# Designing a minibinder against an Alcanivoracaceae DUF7822 domain-containing protein

Target, the DUF7822 domain-containing protein: MANRSYLYATDRVPARTPDQPKPLVRGLSEWGYAIPLCYRLLVSADTVICPSMIWELDDDVALAGDYDKGVKRLCEFLARIDWPEAAELVQEAEAFLNAPENRAAHIVLECAEIFDLEEAPLAQQNRDLFGSLADLDQEMERTLRHLNQVKPSAPGPLARMLNLQPANPLAPLHELGLGNWSNVLYFDFGED

Starting binder: RRYRVTVAFRKDDGSIEEIELVASDEDTFEEVLEKVRREASPGVPESLLEEIADKFVRYMAGRR

The predicted pose of the binder on its target:
């Protein structure tokens, strides 16, 4: 089973309000077994701890942030990536997140499936995630240095002749949480 | 490896549809697309069906 983190967009911060219509939920992205840096940047402005929009859980296991401020912060980070082959992934993210049909007042990060991988209480893990947002500036700087160190070089003539090339040279960019933008809300994998 | 896969997605009218299919990490995009097409309700746009299949194949590639 793939345990995922999920990004959604919505017009109201999620709350437990019985007998009110649920707000429209727009799926934005999901990621297996991790909570990517790009997701944390997106939820990092004016962030509040909130209930899940999708799952009926007693604990407040999601984070909601300001959509436009989060997108601005993400795009400022992506513009600092000095990796020419990243341009398509960056443009894809910017186009998707700025498309009028995807924009909303709030972005919501839901990680309960990731939290289920550990023994600590779900709400505690969400509070820890919330607290970790204070370290994002430092993480962005470390990430930019790492990307500059690992960006691929063209294979040499011998490597090309022997077909010795990196399997996925853009993997470090994808691992930031890029390249998986979609209105699909989730996959749930069971064994056949 | 084969999986029983449940997919939830938003339709044009804002409603959420959930479908179930059996798929393999060896299925091609076209094979997954055909499975999704068979299970989705009539009227789901082809572009959304293609998005689901593409995401599945990309996700399975990332798991390896």
């Amino acid at each position: 089973m793939a345990n995922r983190s999920y990004l959604y967009a919505t017009d109201r911060v999620p709350a437990r309000t019985p007998d009110q219509p649920k707000p429209l939920v727009r799926g934005l992205s999901e990621w297996g077994y991790a909570i990517p840096l790009c997701y944390r940047l997106l939820v990092s402005a004016d962030t509040v701890i909130c209930p899940s929009m999708i799952w009926e859980l007693d604990d407040d296991v999601a984070l909601a942030g300001d959509y436009d401020k989060g997108v601005k912060r993400l795009c400022e980070f992506l513009a600092r990536i000095d990796w020419p082959e990243a341009a398509e992934l960056v443009q894809e993210a910017e186009a998707f997140l700025n498309a009028p049909e995807n924009r909303a007042a709030h972005i919501v990060l839901e990680c309960a499936e990731i939290f289920d991988l550990e023994e600590a209480p779900l709400a505690q893990q969400n509070r820890d995630l919330f607290g970790s947002l204070a370290d994002l500036d430092q993480e962005m700087e470390r990430t930019l240095r790492h990307l500059n160190q690992v960006k691929p070089s063209a294979p040499g003539p011998l490597a090309r002749m022997l077909n010795l090339q990196p399997a996925n040279p853009l993997a470090p960019l994808h691992e930031l949480g890029l390249g998986n933008w979609s209105n699909v809300l989730y996959f749930d994998f069971g064994e056949d | 490896r084969r999986y029983r896969v449940t997919v939830a997605f938003r339709k044009d009218d804002g409603s959420i549809e959930e479908i179930e299919l059996v798929a393999s990490d060896e299925d091609t995009f076209e094979e997954v697309l055909e499975k999704v097409r068979r299970e989705a309700s009539p009227g789901v746009p082809e572009s959304l069906l293609e998005e689901i299949a593409d995401k599945f194949v990309r996700y399975m590639a990332g798991r390896r």

All structures and binding effects described here come from computation, and none has been measured.

## The binder's first strand and second helix

Step 1 makes four swaps: R to Y at position 4, F to H at 9 and R to D at 10 in the first strand, plus I to T at 52 in the second helix. The modelled interaction gets weaker. Neither this variant nor the starting binder docks convincingly, so contacts cannot say why. The start remains the template, meaning the best design so far.

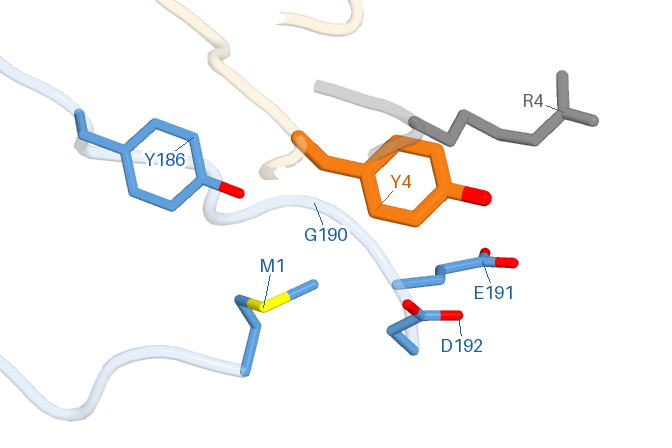
R to Y at position 4 near target Y186 and G190 to D192, with the old side chain gray, the new one orange and target residues blue. Here and below, any dashes link polar atoms that lie close in one sampled model; only those that persist from model to model count as bonds in the text.

Step 2 tries I to R at position 52 alone, which also weakens the modelled interaction. A charge replaces a hydrophobic helix residue, but there is no reliable pose in which to judge it.

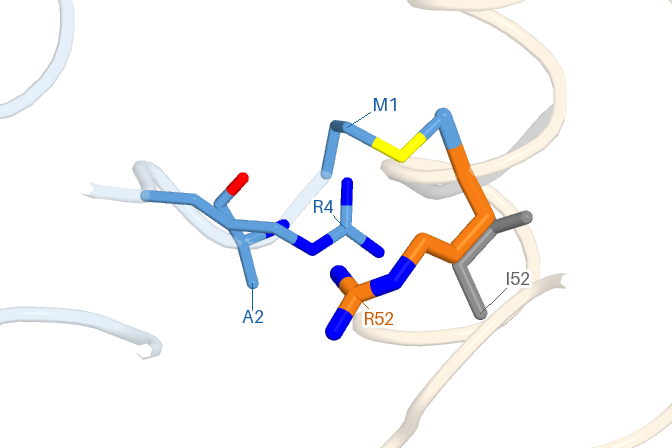
I to R at position 52, with target M1, A2 and R4.

Step 3 swaps K to E at position 55 in the same helix, and the modelled interaction is weaker. Placement is uncertain both before and after this charge reversal.

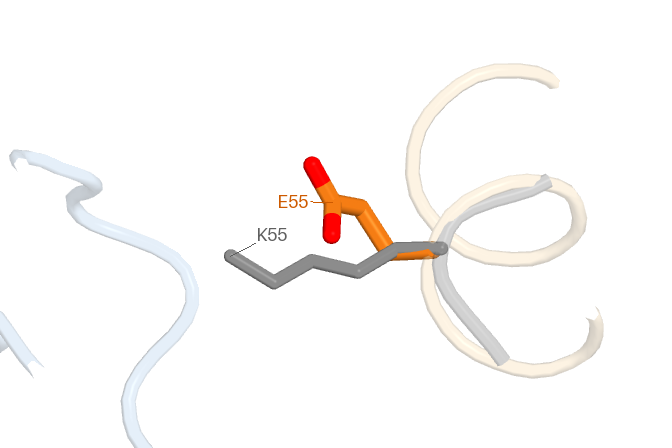
K to E at position 55, with no target residue near enough to draw.

Step 4 combines A to F at position 8, R to F at 10, E to D at 51 and F to K at 56. The modelled interaction loses strength. With aromatics added to the strand and one removed from the helix, the binder still has no settled site.

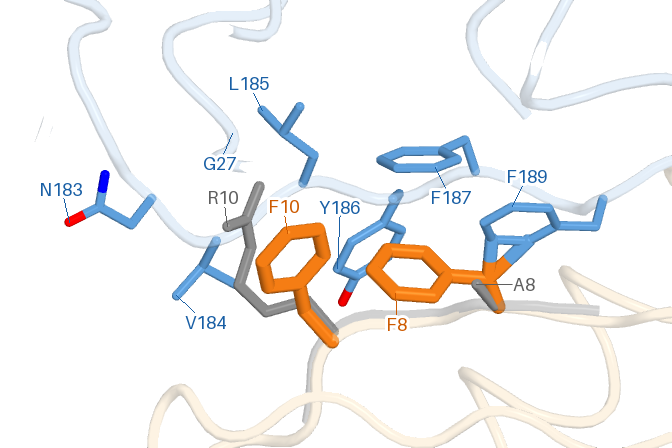
R to F at position 10 and A to F at 8, near target N183 to F187.

In step 5, A to L at position 8, F to A at 9, R to E at 10 and R to P at 58 give a weaker modelled interaction. Proline tends to disrupt helices, though four swaps and no dependable pose leave the cause open.

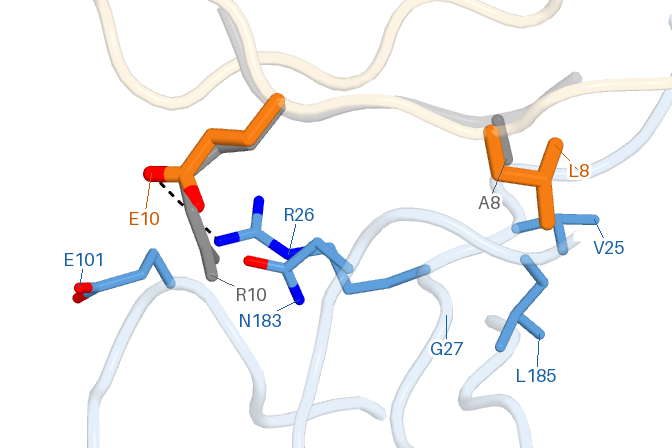
A to L at position 8 and R to E at 10, near target R26, E101 and L185.

Step 6, R to L at position 10, leaves the modelled interaction about the same. Trading this strand's charge for a hydrophobic group does not resolve the docking, and the template stays.

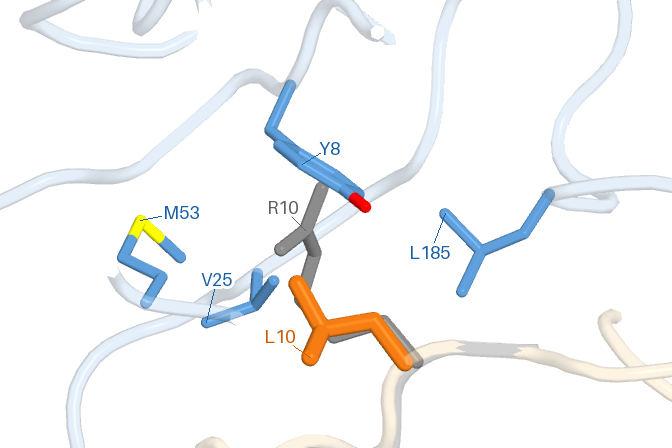
R to L at position 10, with target Y8, V25, M53 and L185.

## The middle of the helix and the neighbouring strands

Step 7 swaps F to M at position 56, and the modelled interaction gets stronger. The binder now has a credible pose, with M56 in the second helix resting against target F187. Flexible methionine may fit beside that ring more easily than a rigid phenylalanine does. This variant becomes the template.

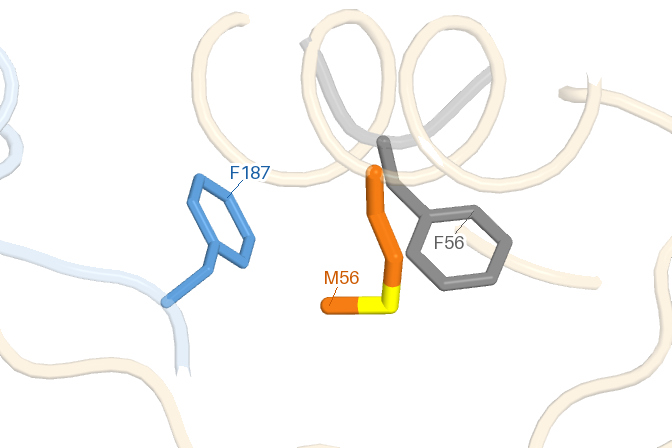
F to M at position 56, beside target F187.

Step 8 revisits K to E at position 55, and the modelled interaction weakens. In the template, K55 lies against target E30, S182, V184 and F187 and hydrogen bonds to S182. With glutamate, the pose is no longer trustworthy. A plausible reason is that it brings negative charge toward E30 while shortening the chain available for packing.

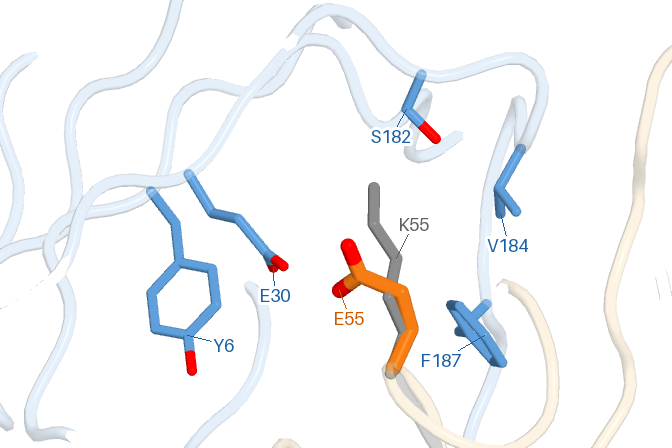
K to E at position 55, overlaid on the template's pose near target E30, S182, V184 and F187.

Step 9 brings V to W at position 7, E to F at 18, D to Y at 54 and K to R at 55. The modelled interaction gets much weaker. Binder V7 had packed against target F187, and E18, in the second strand, had hydrogen bonded to Y186, while D54 had no lasting partner. The variant has no clear pose. All four replacements are bulkier, so crowding is possible, but none can be blamed individually.

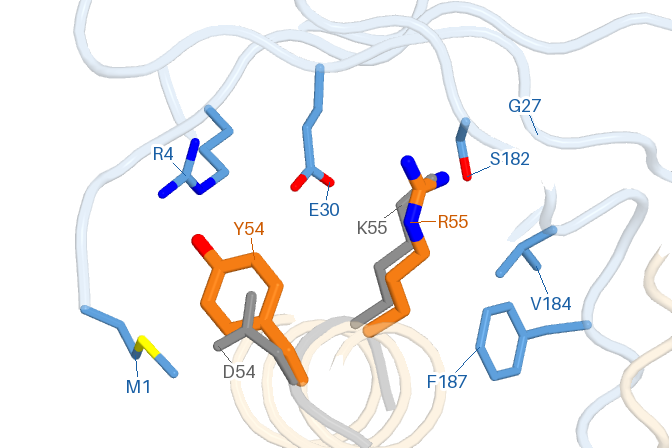
K to R at position 55 and D to Y at 54, overlaid on the template's pose near target R4, E30 and F187.

Step 10 makes A to F at position 8, R to M at 10, E to Q at 18 and M to F at 56, for a weaker modelled interaction. In the template, binder A8 pairs through its backbone with target L185 and Y186, and R10 only grazes N183 and L185. Docking becomes uncertain again. Undoing M56 is a natural suspect, although a large ring at the paired strand or the altered partner for Y186 could also matter.

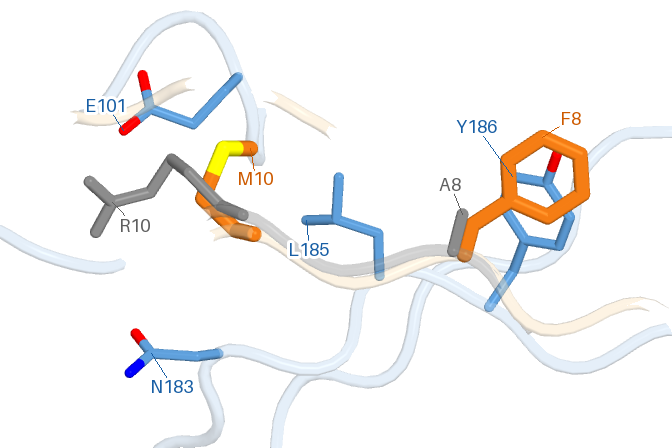
R to M at position 10 and A to F at 8, overlaid on the template's pose near target E101, N183, L185 and Y186.

## Both ends of the helix, and strand position 10

Step 11 changes the second helix with D to E at position 54, R to H at 58, Y to Q at 59 and G to I at 62. The modelled interaction gets much stronger, and all four enter the template.

Positions 54, 58 and 62 previously had no persistent contacts. Now the longer E54 forms a salt bridge with target R4, H58 hydrogen bonds to target Y6 and E113 and leans on the Y6 ring, and I62 covers target I54 and W55. Q59 keeps the tyrosine's packing against target F187 and F189, while binder I52 loses touch with F187. The wider footprint probably explains the gain, though the credit cannot be divided.

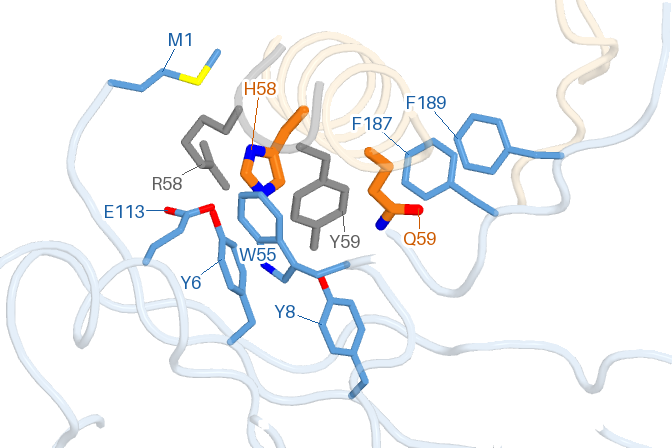
Y to Q at position 59 and R to H at 58, with target Y6, E113, F187 and F189.

Step 12 puts E to W at position 51, and the modelled interaction becomes far weaker. E51, early in the helix, had packed against target V184, whereas tryptophan only brushes N180 through V184. Binder K55 also loses its S182 hydrogen bond and V184 packing, suggesting that the ring disturbs the local fit.

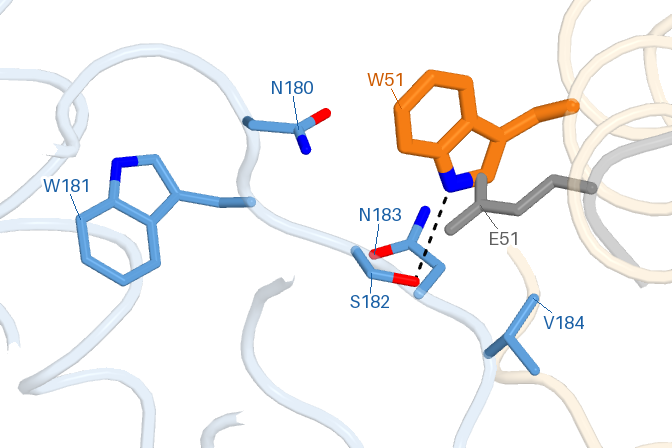
E to W at position 51, beside target N180 to V184.

With M to F at position 60, step 13 yields a weaker modelled interaction. Either side chain packs against target F189, but the end of the helix rearranges. Binder H58 trades its hydrogen bond to target Y6 for one to Y8, I62 moves from W55 to V25, and binder R64 gains a backbone hydrogen bond with target K22. The new contacts apparently do not repay the lost ones.

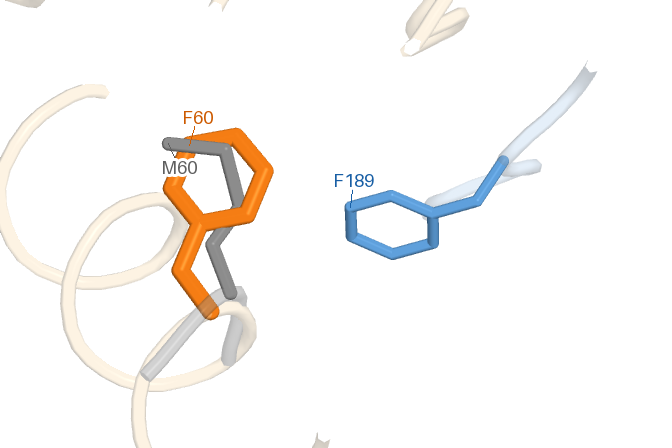
M to F at position 60, beside target F189.

Step 14 is R to N at position 10, and the modelled interaction weakens. In this template, R10 forms a salt bridge with target E101 and packs against N183. Asparagine keeps the backbone pairing with N183, hydrogen bonds to the V25 backbone and touches L185, but it is short and neutral. Losing the reach to E101 is the likely cost in this pose.

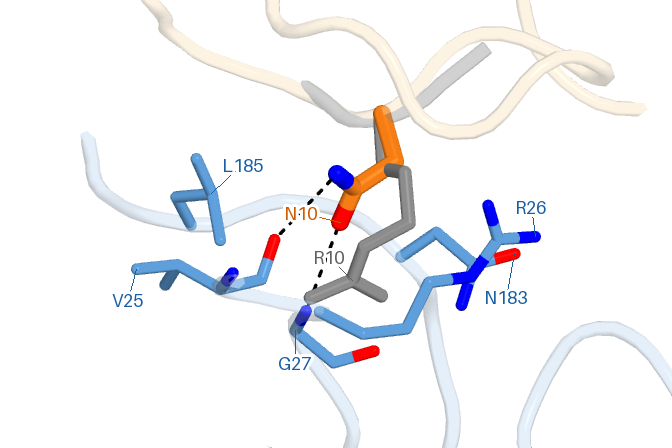
R to N at position 10, with target V25, R26, N183 and L185.

Step 15 shortens a side chain, E to D at position 51, leaving the modelled interaction weaker. Aspartate hardly reaches target V184, and binder K55 again loses its hydrogen bond to S182. Since the charge is unchanged and tryptophan also fared poorly, glutamate's length and shape seem to matter.

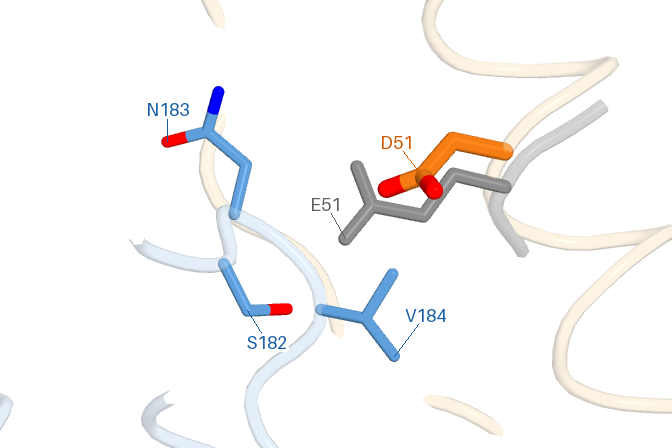
E to D at position 51, with target S182, N183 and V184.

## The binder's strands and the target's C-terminal tail

Step 16 swaps V to G at position 5, and the modelled interaction gets much stronger. This is surprising, because valine suits strands and had packed against target F189, while glycine merely skims Y186 to F189.

The explanation may lie along the rest of the strand. Binder T6 and A8 lose backbone bonds to target D188 and Y186 respectively, and V7 leaves F187. In exchange, binder R2 pairs with the backbone of target D192, and Y3 packs against G190 and E191. Removing the side chain seems to let the tail realign and pair farther along the binder. G5 joins the template.

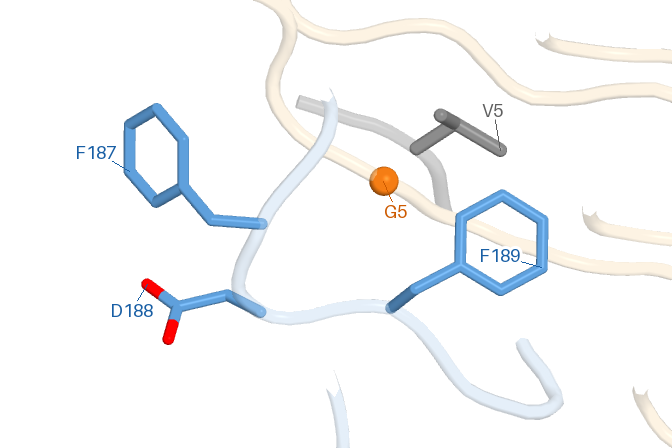
V to G at position 5, with target F187, D188 and F189.

Step 17, E to R at position 18, makes the modelled interaction much weaker. E18 only lightly touches target L24 and F187, and arginine finds no stable partner, yet the whole pose shifts. Binder T6 returns to pairing with target D188 and stops packing on F187, Y3 leaves G190, and F9 leaves V184. The charge reversal may upset the tail's alignment indirectly, but the contacts do not show how.

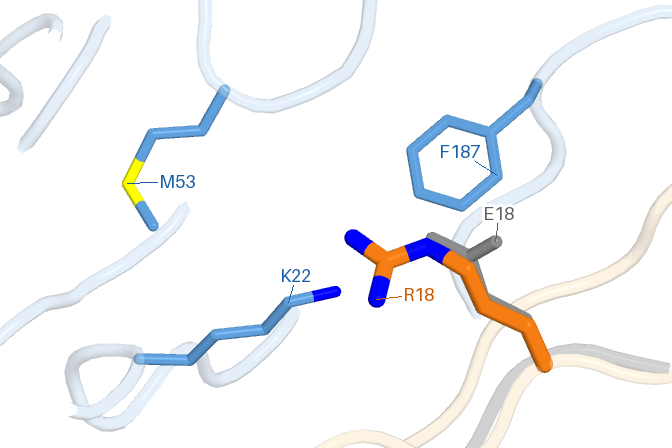
E to R at position 18, with target K22, M53 and F187.

## The whole interface

The best design is the template from step 16, carrying G5, E54, M56, H58, Q59 and I62. Its modelled interaction is far stronger than that of the start, and its interface is predicted with confidence.

Final binder: RRYRGTVAFRKDDGSIEEIELVASDEDTFEEVLEKVRREASPGVPESLLEEIAEKMVHQMAIRR

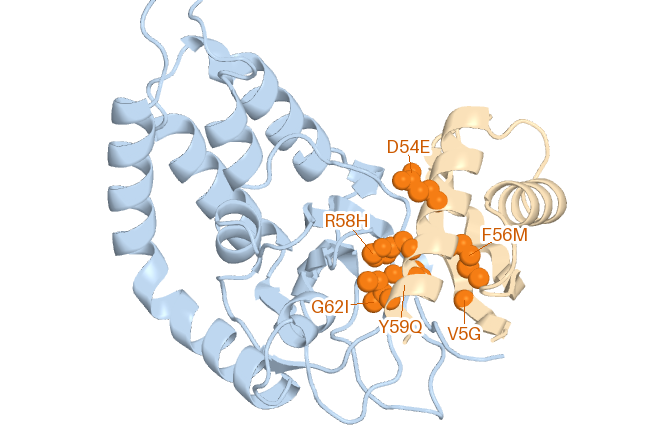
The final complex, with the target pale blue, the binder pale orange and side chains that differ from the start as orange spheres.

The predictions favor a binder that holds the target's C-terminal stretch with both a strand and a helix. Binder R2, R4, T6 and A8 pair through their backbones with target D192, G190, F187 and L185, respectively, and glycine at position 5 appears to permit that alignment. The strand benefits from long, positive side chains: R2 and R4 form salt bridges with target D192, and R10 hydrogen bonds to N102, N183 and the E101 backbone.

On the helix, the predictions favor flexible methionines at 56 and 60 against target F189, with M56 and Q59 also covering Y186. Position 51 suits a full-length glutamate by target S182 and V184, and position 55 a lysine opposite E30. Toward the helix end, a hydrogen-bonding H58 meets target Y6 and E113, and a hydrophobic I62 meets W55. Those two arrived together with Q59 and E54, the last of which has no target contact in the final model.

The swaps to avoid, by these predictions, are rings at 51, 56 or 60, a shorter side chain at 51, asparagine at 10, and charge reversals at 55 or 18, even though position 18 makes so little direct contact.